Side-chain swaps in a minibinder against a Bacteroidota protein

A loop phenylalanine, with tryptophans and a tyrosine for neighbours, marks the binding site on the target, a dipeptidylpeptidase IV N-terminal domain-containing protein from Bacteroidota. A 91-residue minibinder lays its strands across this aromatic patch, while its loops reach more polar ground. All structures and binding changes here are computed, not measured.

Target sequence: MKHLVLGLAMLYLLAGCQTSSSLAYLTNRTGNFDIFLTDEAGKDHRALTTNPGWDWSPQWNKARKGIIYNSNDTLKKFSIRLMTVDGNPLPLDTDGLEEYILSPDGKSALYTESDSSLRYIYRLDIASGERNPLVTVKAYNGRPRWSPNGQMFSFISDRDGNNEIYRYDLASGEELRLTSTAAREKYTSWAPDSRSIVYTASEEGLEYNDVYRVDVQTQAITRITDDQKLYEEICVSPDGKKIAFHAQRNGQHHIFTMSIDGTEERQITRVEAYHGEPEWIPTK

Starting binder: MKLEIHILSDDDFDDAKKLLKEFLEEIKEKYEKSGKPLSAKEVLKLFKEFVKENPDYFDKVEEIGDKEGKLAFRVDPPKGDSKFFVVIEEE

Folding the sequences together gives this model.
């Protein structure tokens, strides 16, 4: 008895020292689009949103320590909301914007404005309410995403004839093209060190894609997958060691994880429903 | 019968969203006028024809839910833009 109790206490202490991240994701398993949370192993799934509206596009924000998401609540009115990792509402003022990509330090937001097929990237300074153009090249410039350190953002632009991934440097205003292939880039996620971007790209004429990584300083590209599968929304884990992704396998949409090197693919969701838009949540 | 139709998107493409809204209003009017029950098969067929007729804005459509009187579809654009979700439900 005494030896078993000591052994169990040591096991609990060792387990308690392990860190874990949670995964938020979109699902319609309830009949609505709702945001759910699970642990890294996919063993404990729970709803974060329970209102009768639709909720989608979860995005973690470090400064707010919360999840930003789109909602179409009981009044059927679109809003951008913020909640804790337990699903408790937090205040958020988007200054009337319907696109609000909050910076890691919480002091500014990126948004876009369209002019027909053209699109431009702007910054809102939250304290002052000032709105300033950042990316104004006459082209499509969209899908801006902050680097984790807040010093850069990535975006997609067709200014050179094809959609390519670019990086904007906040300090200099310099824009750098990171990709230059015929491949069609679609989904991106920054690595946590702000040095690389993981992305999906489909080579011309192929019905599958692959996951790649580009170094934002050197523009060196590494191919992560080469397995003739389709990869959709991706999210690099806070420790940089895993990629969460949405994929359709055998006609079903699920959340998966793999190692950052493209190995050890693991299915996270298993209920028959649509699952997508994975977002790592750094817990504790 | 009355239908509610919702488009869930990140608002990346106003022109595509506008065209999609016009199509969905036609679907709403058709079913509300006829009084027929919603059919995921029939709606998907019409949706596929619409997508095929508008290849500059849409690549494909897939039915992703048919539960509790709610139909859900995913609509993909041909470029790197965000997908749309469409939900059609009876009030």
């Amino acid at each position: 008895m005494k030896h078993l109790v000591l052994g169990l206490a040591m096991l609990y202490l060792l387990a308690g020292c392990q860190t874990s991240s949670s995964l938020a994701y979109l699902t319609n398993r309830t009949g609505n689009f709702d945001i759910f949370l699970t642990d890294e192993a996919g063993k404990d799934h729970r709803a974060l949103t329970t209102n009768p509206g639709w909720d989608w596009s979860p995005q973690w924000n470090k400064a707010r320590k919360g999840i930003i998401y789109n909602s179409n609540d009981t009044l059927k009115k679109f809003s951008i909301r913020l909640m804790t990792v337990d699903g408790n509402p937090l205040p958020l003022d988007t200054d009337g914007l319907e696109e609000y990509i909050l910076s890691p330090d919480g002091k500014s937001a990126l948004y876009t404005e369209s002019d027909s097929s053209l699109r431009y990237i702007y910054r809102l300074d939250i304290a002052s309410g000032e709105r300033n153009p950042l990316v104004t090249v006459k082209a499509y410039n969209g899908r801006p995403r902050w680097s984790p350190n807040g010093q850069m953002f990535s975006f997609i632009s067709d200014r050179d004839g094809n959609n390519e991934i670019y990086r904007y440097d906040l300090a200099s205003g310099e824009e750098l093209r990171l990709t230059s292939t015929a491949a069609r880039e679609k989904y991106t996620s920054w690595a946590p060190d702000s040095r690389s971007i993981v992305y999906t790209a489909s080579e011309e004429g192929l019905e599958y894609n692959d996951v790649y990584r580009v170094d934002v300083q050197t523009q060196a590209i590494t191919r992560i997958t080469d397995d003739q599968k389709l990869y959709e929304e991706i999210c690099v884990s806070p420790d940089g060691k895993k990629i969460a992704f949405h994929a359709q396998r055998n006609g079903q949409h699920h959340i998966f994880t793999m190692s950052i090197d493209g190995t050890e693919e693991r299915q996270i969701t298993r209920v028959e429903a649509y699952h997508g838009e994975p977002e790592w949540i750094p817990t504790k | 019968m009355k239908l509610e139709i919702h488009i869930l998107s990140d608002d990346d493409f106003d022109d595509a969203k506008k065209l999609l809204k016009e199509f969905l209003e036609e679907i709403k009017e058709k079913y509300e006028k006829s009084g027929k029950p919603l059919s995921a098969k029939e709606v998907l067929k019409l949706f596929k024809e619409f997508v095929k007729e508008n290849p500059d804005y849409f690549d494909k459509v897939e039915e992703i839910g048919d539960k509790e009187g709610k139909l859900a579809f995913r609509v993909d654009p041909p470029k790197g833009d965000s997908k749309f979700f469409v939900v059609i439900e009876e009030e």

That phenylalanine is target F33, and binder L8, I64, A72, F85 and V87 gather around it. Each candidate makes one or more swaps in the parent, the best binder so far.

1. What does E89->I do to binding? Prediction: nothing notable; binding holds steady and the parent stays. On the binder's fourth strand, isoleucine rests against target W54 as glutamate does, so this contact seems not to need a charge. Elsewhere, binder E4 and H6 lose touch with target K76, while binder K67 gains a hydrogen bond to the backbone of target R29.

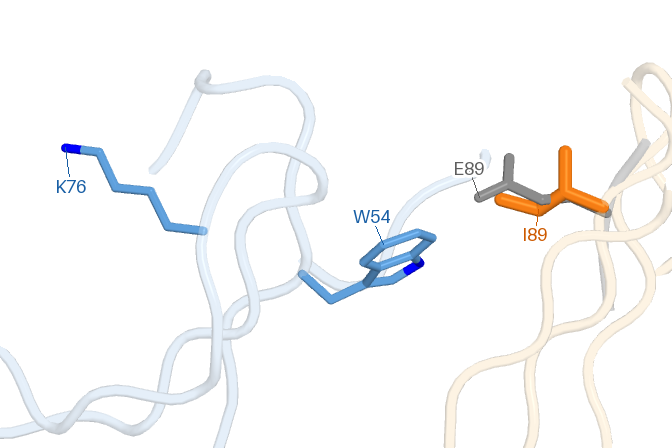
E89->I beside target W54 and K76, with the old side chain gray, the new one orange and target residues blue. The close-ups each come from a single predicted structure, whose polar contacts are dashed; some don't hold up in repeat predictions, and the text doesn't count them.

2. Is binding impaired by F13->M + K79->D? Prediction: no, it is preserved, and the parent is unchanged. Both swaps lie in loops. Methionine gives up the ring's packing against target Y140 and only grazes target R119. Position 79 brushes target N163 with either charge, and the aspartate comes near target R184 without forming a salt bridge.

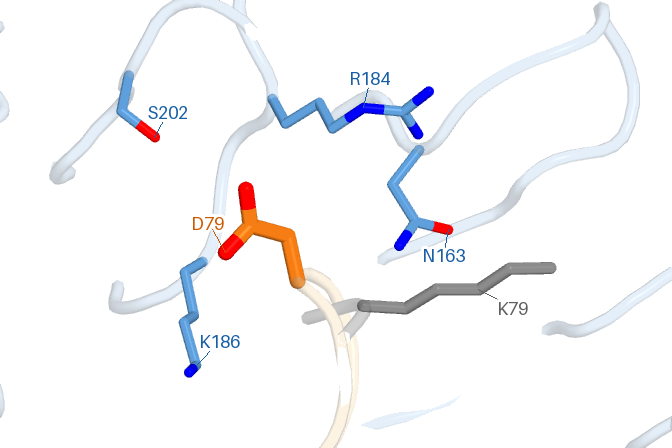
K79->D with target N163, R184, K186 and S202.

3. Does E4->K + L71->V help or hurt? Prediction: neither, so neither swap is kept. Reversing the charge on the first strand removes the salt bridge to target K76, and binder H6 also leaves that lysine. These contacts appear dispensable, as exposed ion pairs often are. Position 71, on the third strand, has no lasting contact with the target in either form.

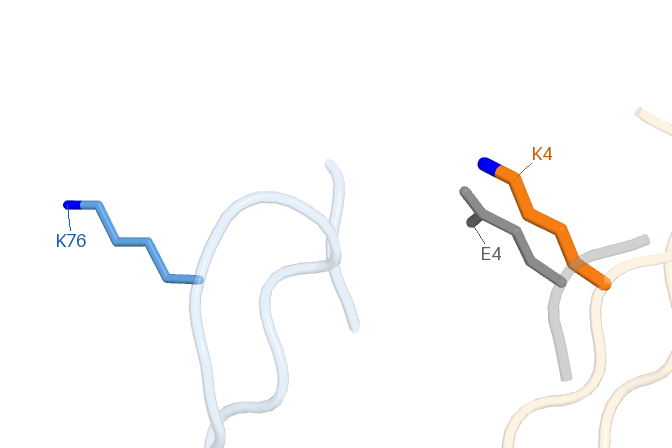
E4->K with target K76.

4. Briefly: F13->M alone, and binding? Prediction: no real effect; the parent stands. The loop again trades packing on target Y140 for a glancing contact with target R119, and binder K67 picks up a hydrogen bond to the backbone of target R29. With the swap isolated, the aromatic contact looks to be worth little.

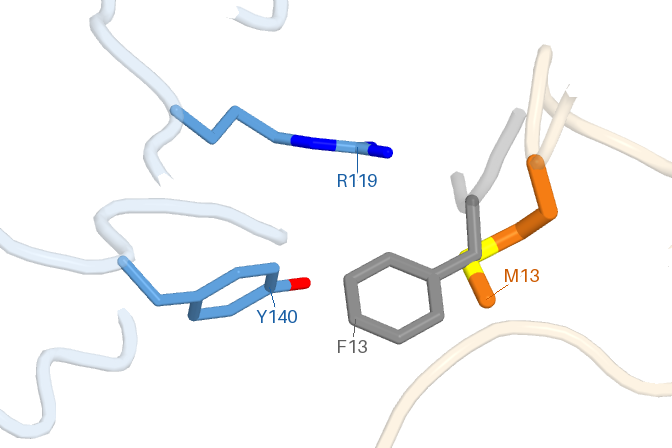
F13->M with target R119 and Y140.

5. What happens to affinity for the target when G80->P enters the binder? Prediction: affinity rises, and this candidate becomes the parent. The loop glycine only skims target R143, N163 and K186. Proline settles against target Y140, I156 and N163, and its backbone hydrogen-bonds to R143. Its ring probably fills space that glycine leaves empty, and may also stiffen the loop, lowering the cost of ordering it.

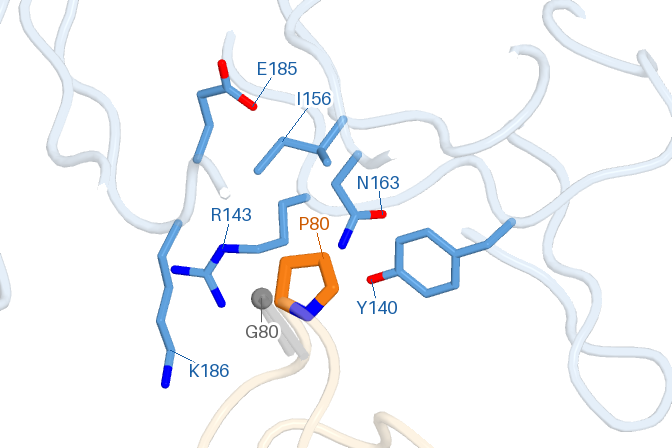
G80->P among target Y140, R143, I156, N163, E185 and K186.

6. Is the D10->V + V87->Y variant a poorer binder than the parent? Prediction: yes, poorer, and it is dropped. The loop aspartate hydrogen-bonds to target W56 and N70, which a valine side chain cannot do. On the fourth strand, tyrosine keeps valine's packing against target F33 and W54. The lost polar bonds are a plausible cause, but the extra bulk at 87 cannot be ruled out.

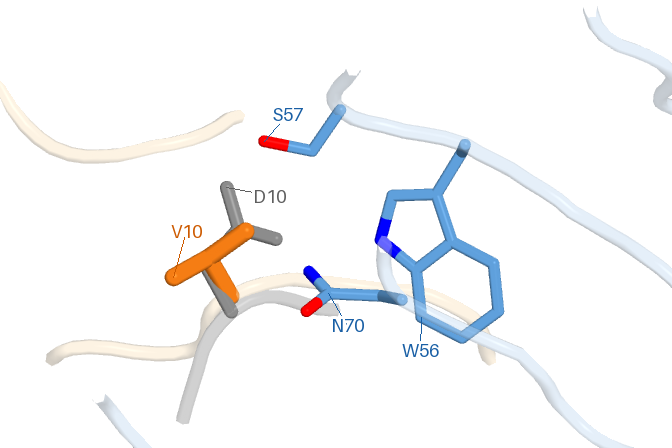
D10->V with target W56, S57 and N70.

7. What does D14->S do to binding? Prediction: binding holds steady, and the parent remains. Neither residue at this loop position engages the target consistently, so removing the charge presumably costs little. Binder K67 loses its hydrogen bond to the backbone of target E272 with no evident penalty.

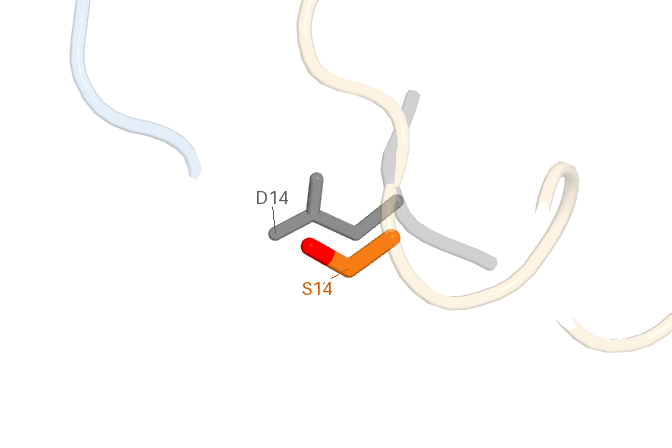
D14->S, with no target residue near enough to draw.

8. Is binding impaired by E62->S? Prediction: no, it is preserved, though the swap is not adopted. On the second strand, glutamate hydrogen-bonds to target Q248 and H253 and leans on the histidine, which the short serine hardly reaches. Neighbours may compensate: binder I64 now packs against H253, and binder K60 forms a salt bridge with target E232.

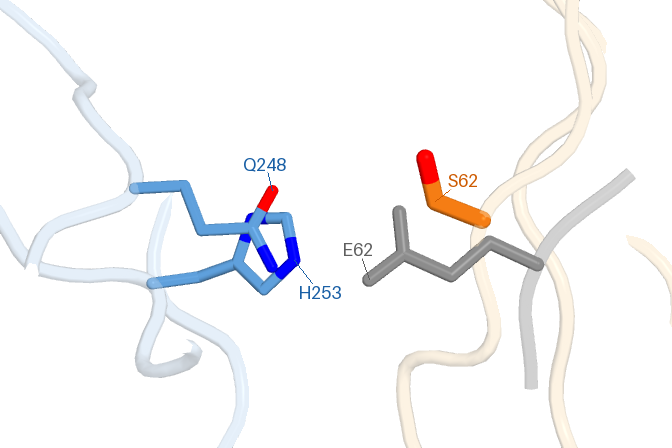
E62->S with target Q248 and H253.

9. Does D11->E + D12->L help or hurt? Prediction: neither; the parent carries on. In this loop, the longer acid at 11 approaches the like charge of target E99, and position 12 loses its backbone hydrogen bond to target R119. Binder F13 meanwhile finds packing against target S114, S116 and S117, perhaps offsetting those drawbacks.

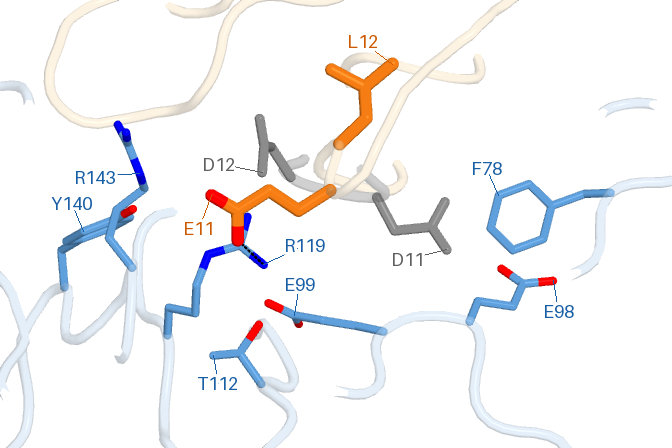
D11->E + D12->L with target F78, E98, E99, T112, R119, Y140 and R143.

10. Briefly: F85->Y and binding? Prediction: the swap improves it and joins G80->P in a new parent. This fourth-strand ring keeps its seat against target L26, F33 and Y274. It now also touches target E277 and hydrogen-bonds to both Y274 and E277. The pocket seems to suit a nonpolar ring with a polar tip, although contacts in the binder's loops shift too.

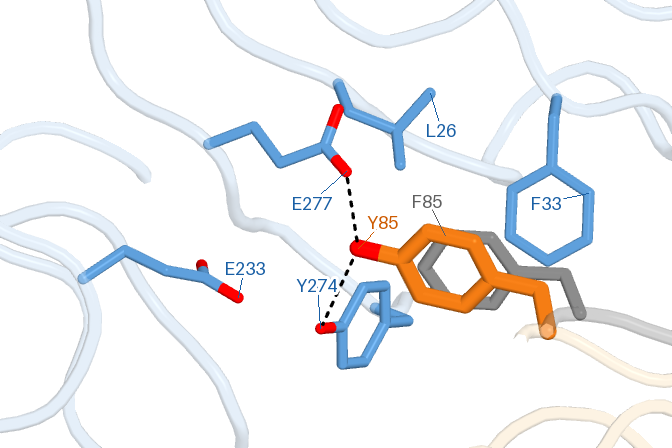
F85->Y with target L26, F33, E233, Y274 and E277.

11. What happens to affinity when F13->R is introduced? Prediction: affinity holds steady, so the parent is retained. In this parent the loop phenylalanine has no stable partner on the target, and arginine finds none either. Together with the methionine result, this suggests a tolerant position.

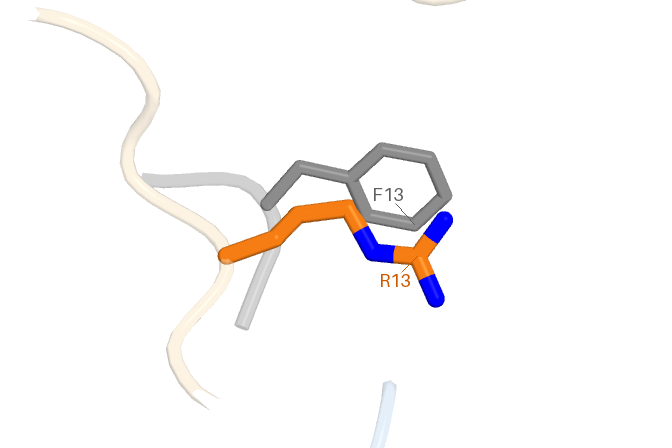
F13->R, with no target residue close enough to show.

12. Is the E4->I + K83->N variant a poorer binder than the parent? Prediction: yes, and it is set aside. Loop residue K83 lies along target E233 and E277 and forms a salt bridge with the latter; the shorter, neutral asparagine instead hydrogen-bonds to target Y187. Isoleucine at 4 forfeits the bridge to target K76. Candidate 3 loses that bridge harmlessly, so suspicion falls on position 83, though the swap is not isolated.

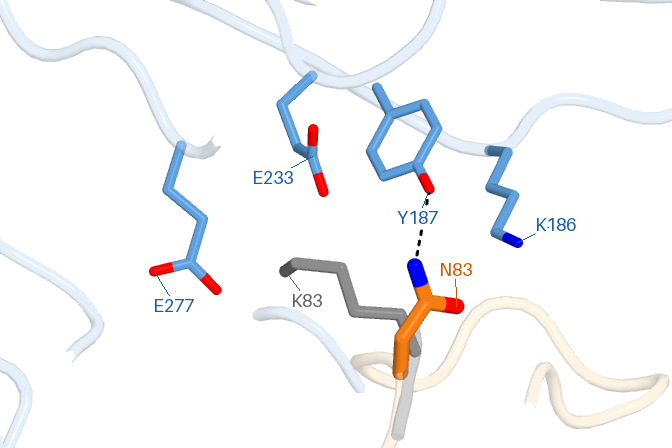
K83->N with target K186, Y187, E233 and E277.

13. What does E62->M do to binding? Prediction: nothing notable, and the parent stays. Methionine removes a negative charge near target E232 and packs against that residue and target H253. It also gives up the hydrogen bond to H253, and binder I64 loses its backbone bond to target N28. Gains and losses may roughly cancel.

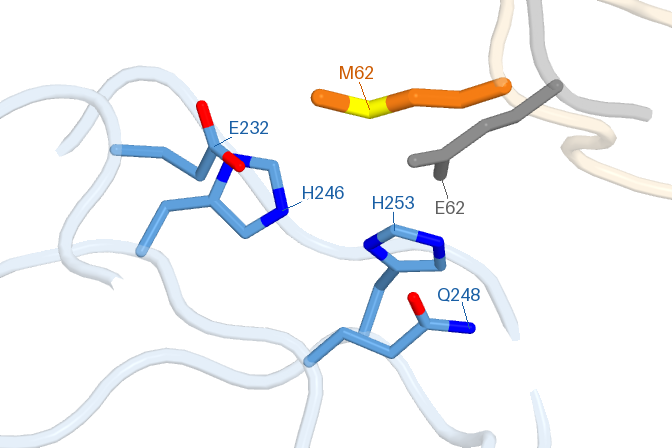
E62->M with target E232, H246, Q248 and H253.

14. Is binding impaired by D12->Q + E62->T? Prediction: not at all; it is enhanced, and both swaps pass into the parent. Binder D12 engages target R119 and Y140 but sits near the acidic target E99. Glutamine lies instead against target F78 and E98, while binder D11 takes over the salt bridge to R119. Threonine at 62 scarcely meets target H253, but removes the like charge beside target E232. Less repulsion may contribute, yet earlier swaps remove either acid without benefit. The new loop arrangement or the combination may matter, and neither swap can claim the credit alone.

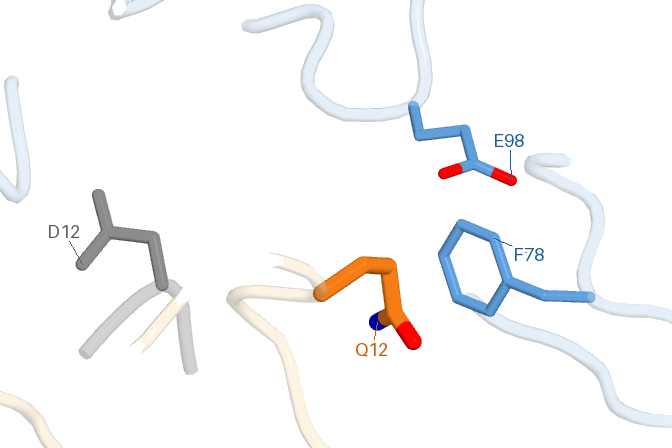
D12->Q with target F78 and E98, the old binder laid onto the new pose.

15. Does Y85->R help or hurt? Prediction: it hurts badly, and tyrosine stays. Arginine still lies against target L26, F33 and E277, and even forms salt bridges with target E233 and E277. However, both the packing and the hydrogen bond with target Y274 disappear. Those ion pairs probably cannot repay the loss of a fitted ring and the cost of placing a charge among nonpolar groups.

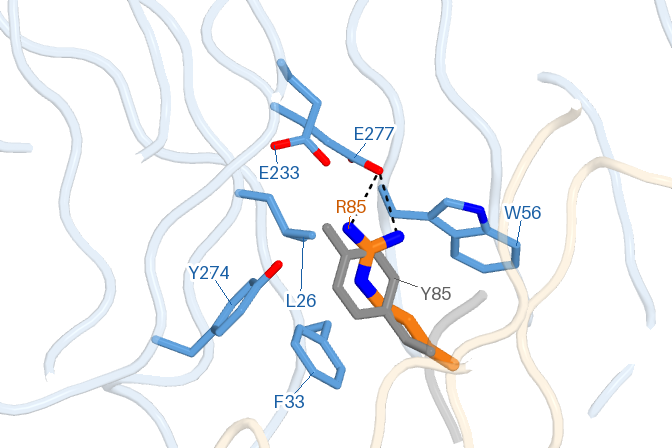
Y85->R with target L26, F33, W56, E233, Y274 and E277.

16. Briefly: K79->N + K83->N and binding? Prediction: the pair impairs it and is discarded. Within the loop, position 79 moves from target Y140 to target K186. Asparagine at 83 loses the salt bridge to target E277 and makes only faint contact with target Y187, E233 and Y274. Binder D10 and D59 also lose salt bridges. K83->N is shared with candidate 12, which strengthens the case for lysine there without proving it.

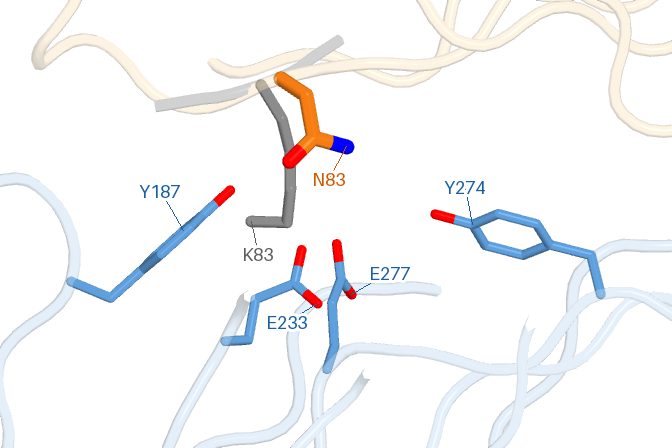
K83->N with target Y187, E233, Y274 and E277.

The best design is candidate 14, which carries D12->Q + E62->T + G80->P + F85->Y. It is predicted to bind far better than the start, and its interface is modelled with confidence.

Final binder: MKLEIHILSDDQFDDAKKLLKEFLEEIKEKYEKSGKPLSAKEVLKLFKEFVKENPDYFDKVTEIGDKEGKLAFRVDPPKPDSKFYVVIEEE

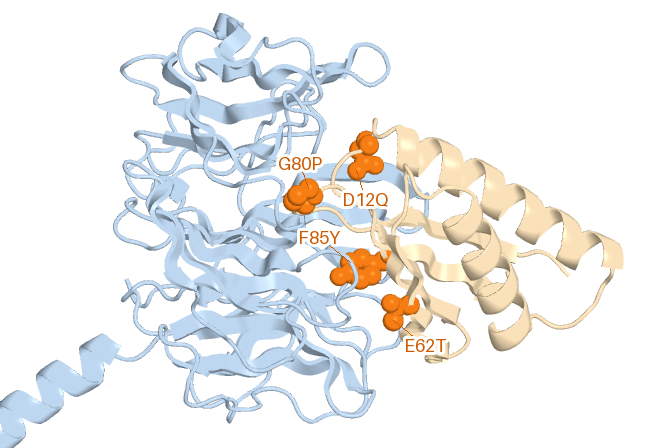
The final complex, with the target pale blue, the binder pale orange and the side chains that differ from the start as orange spheres.

The predictions favor a nonpolar face over the target's aromatic patch of F33, W54, W56 and Y274. Binder L8, I64, A72 and V87 supply it, although their role is inferred from contacts and not from isolated swaps. The clearest preferences are for tyrosine at binder position 85, combining ring packing with hydrogen bonds to target Y274 and E277, and for proline over glycine at 80, against target I156 and N163.

Around that core, the models appear to favor a long, positive side chain at binder position 83, beside target E233 and E277, and a small hydrogen-bonding acid at 10, near target W56, N70 and R143. Binder R74 and D81 also make extensive polar contacts, but are untested. Neutral, polar residues at 12 and 62 are favored as a pair, while the swaps tried at 13, 14 and 89 make little difference.

Above all, the predictions argue against trading the ring at 85 for arginine, even with new salt bridges on offer. More tentatively, they discourage asparagine at 83, and valine at 10 combined with tyrosine at 87.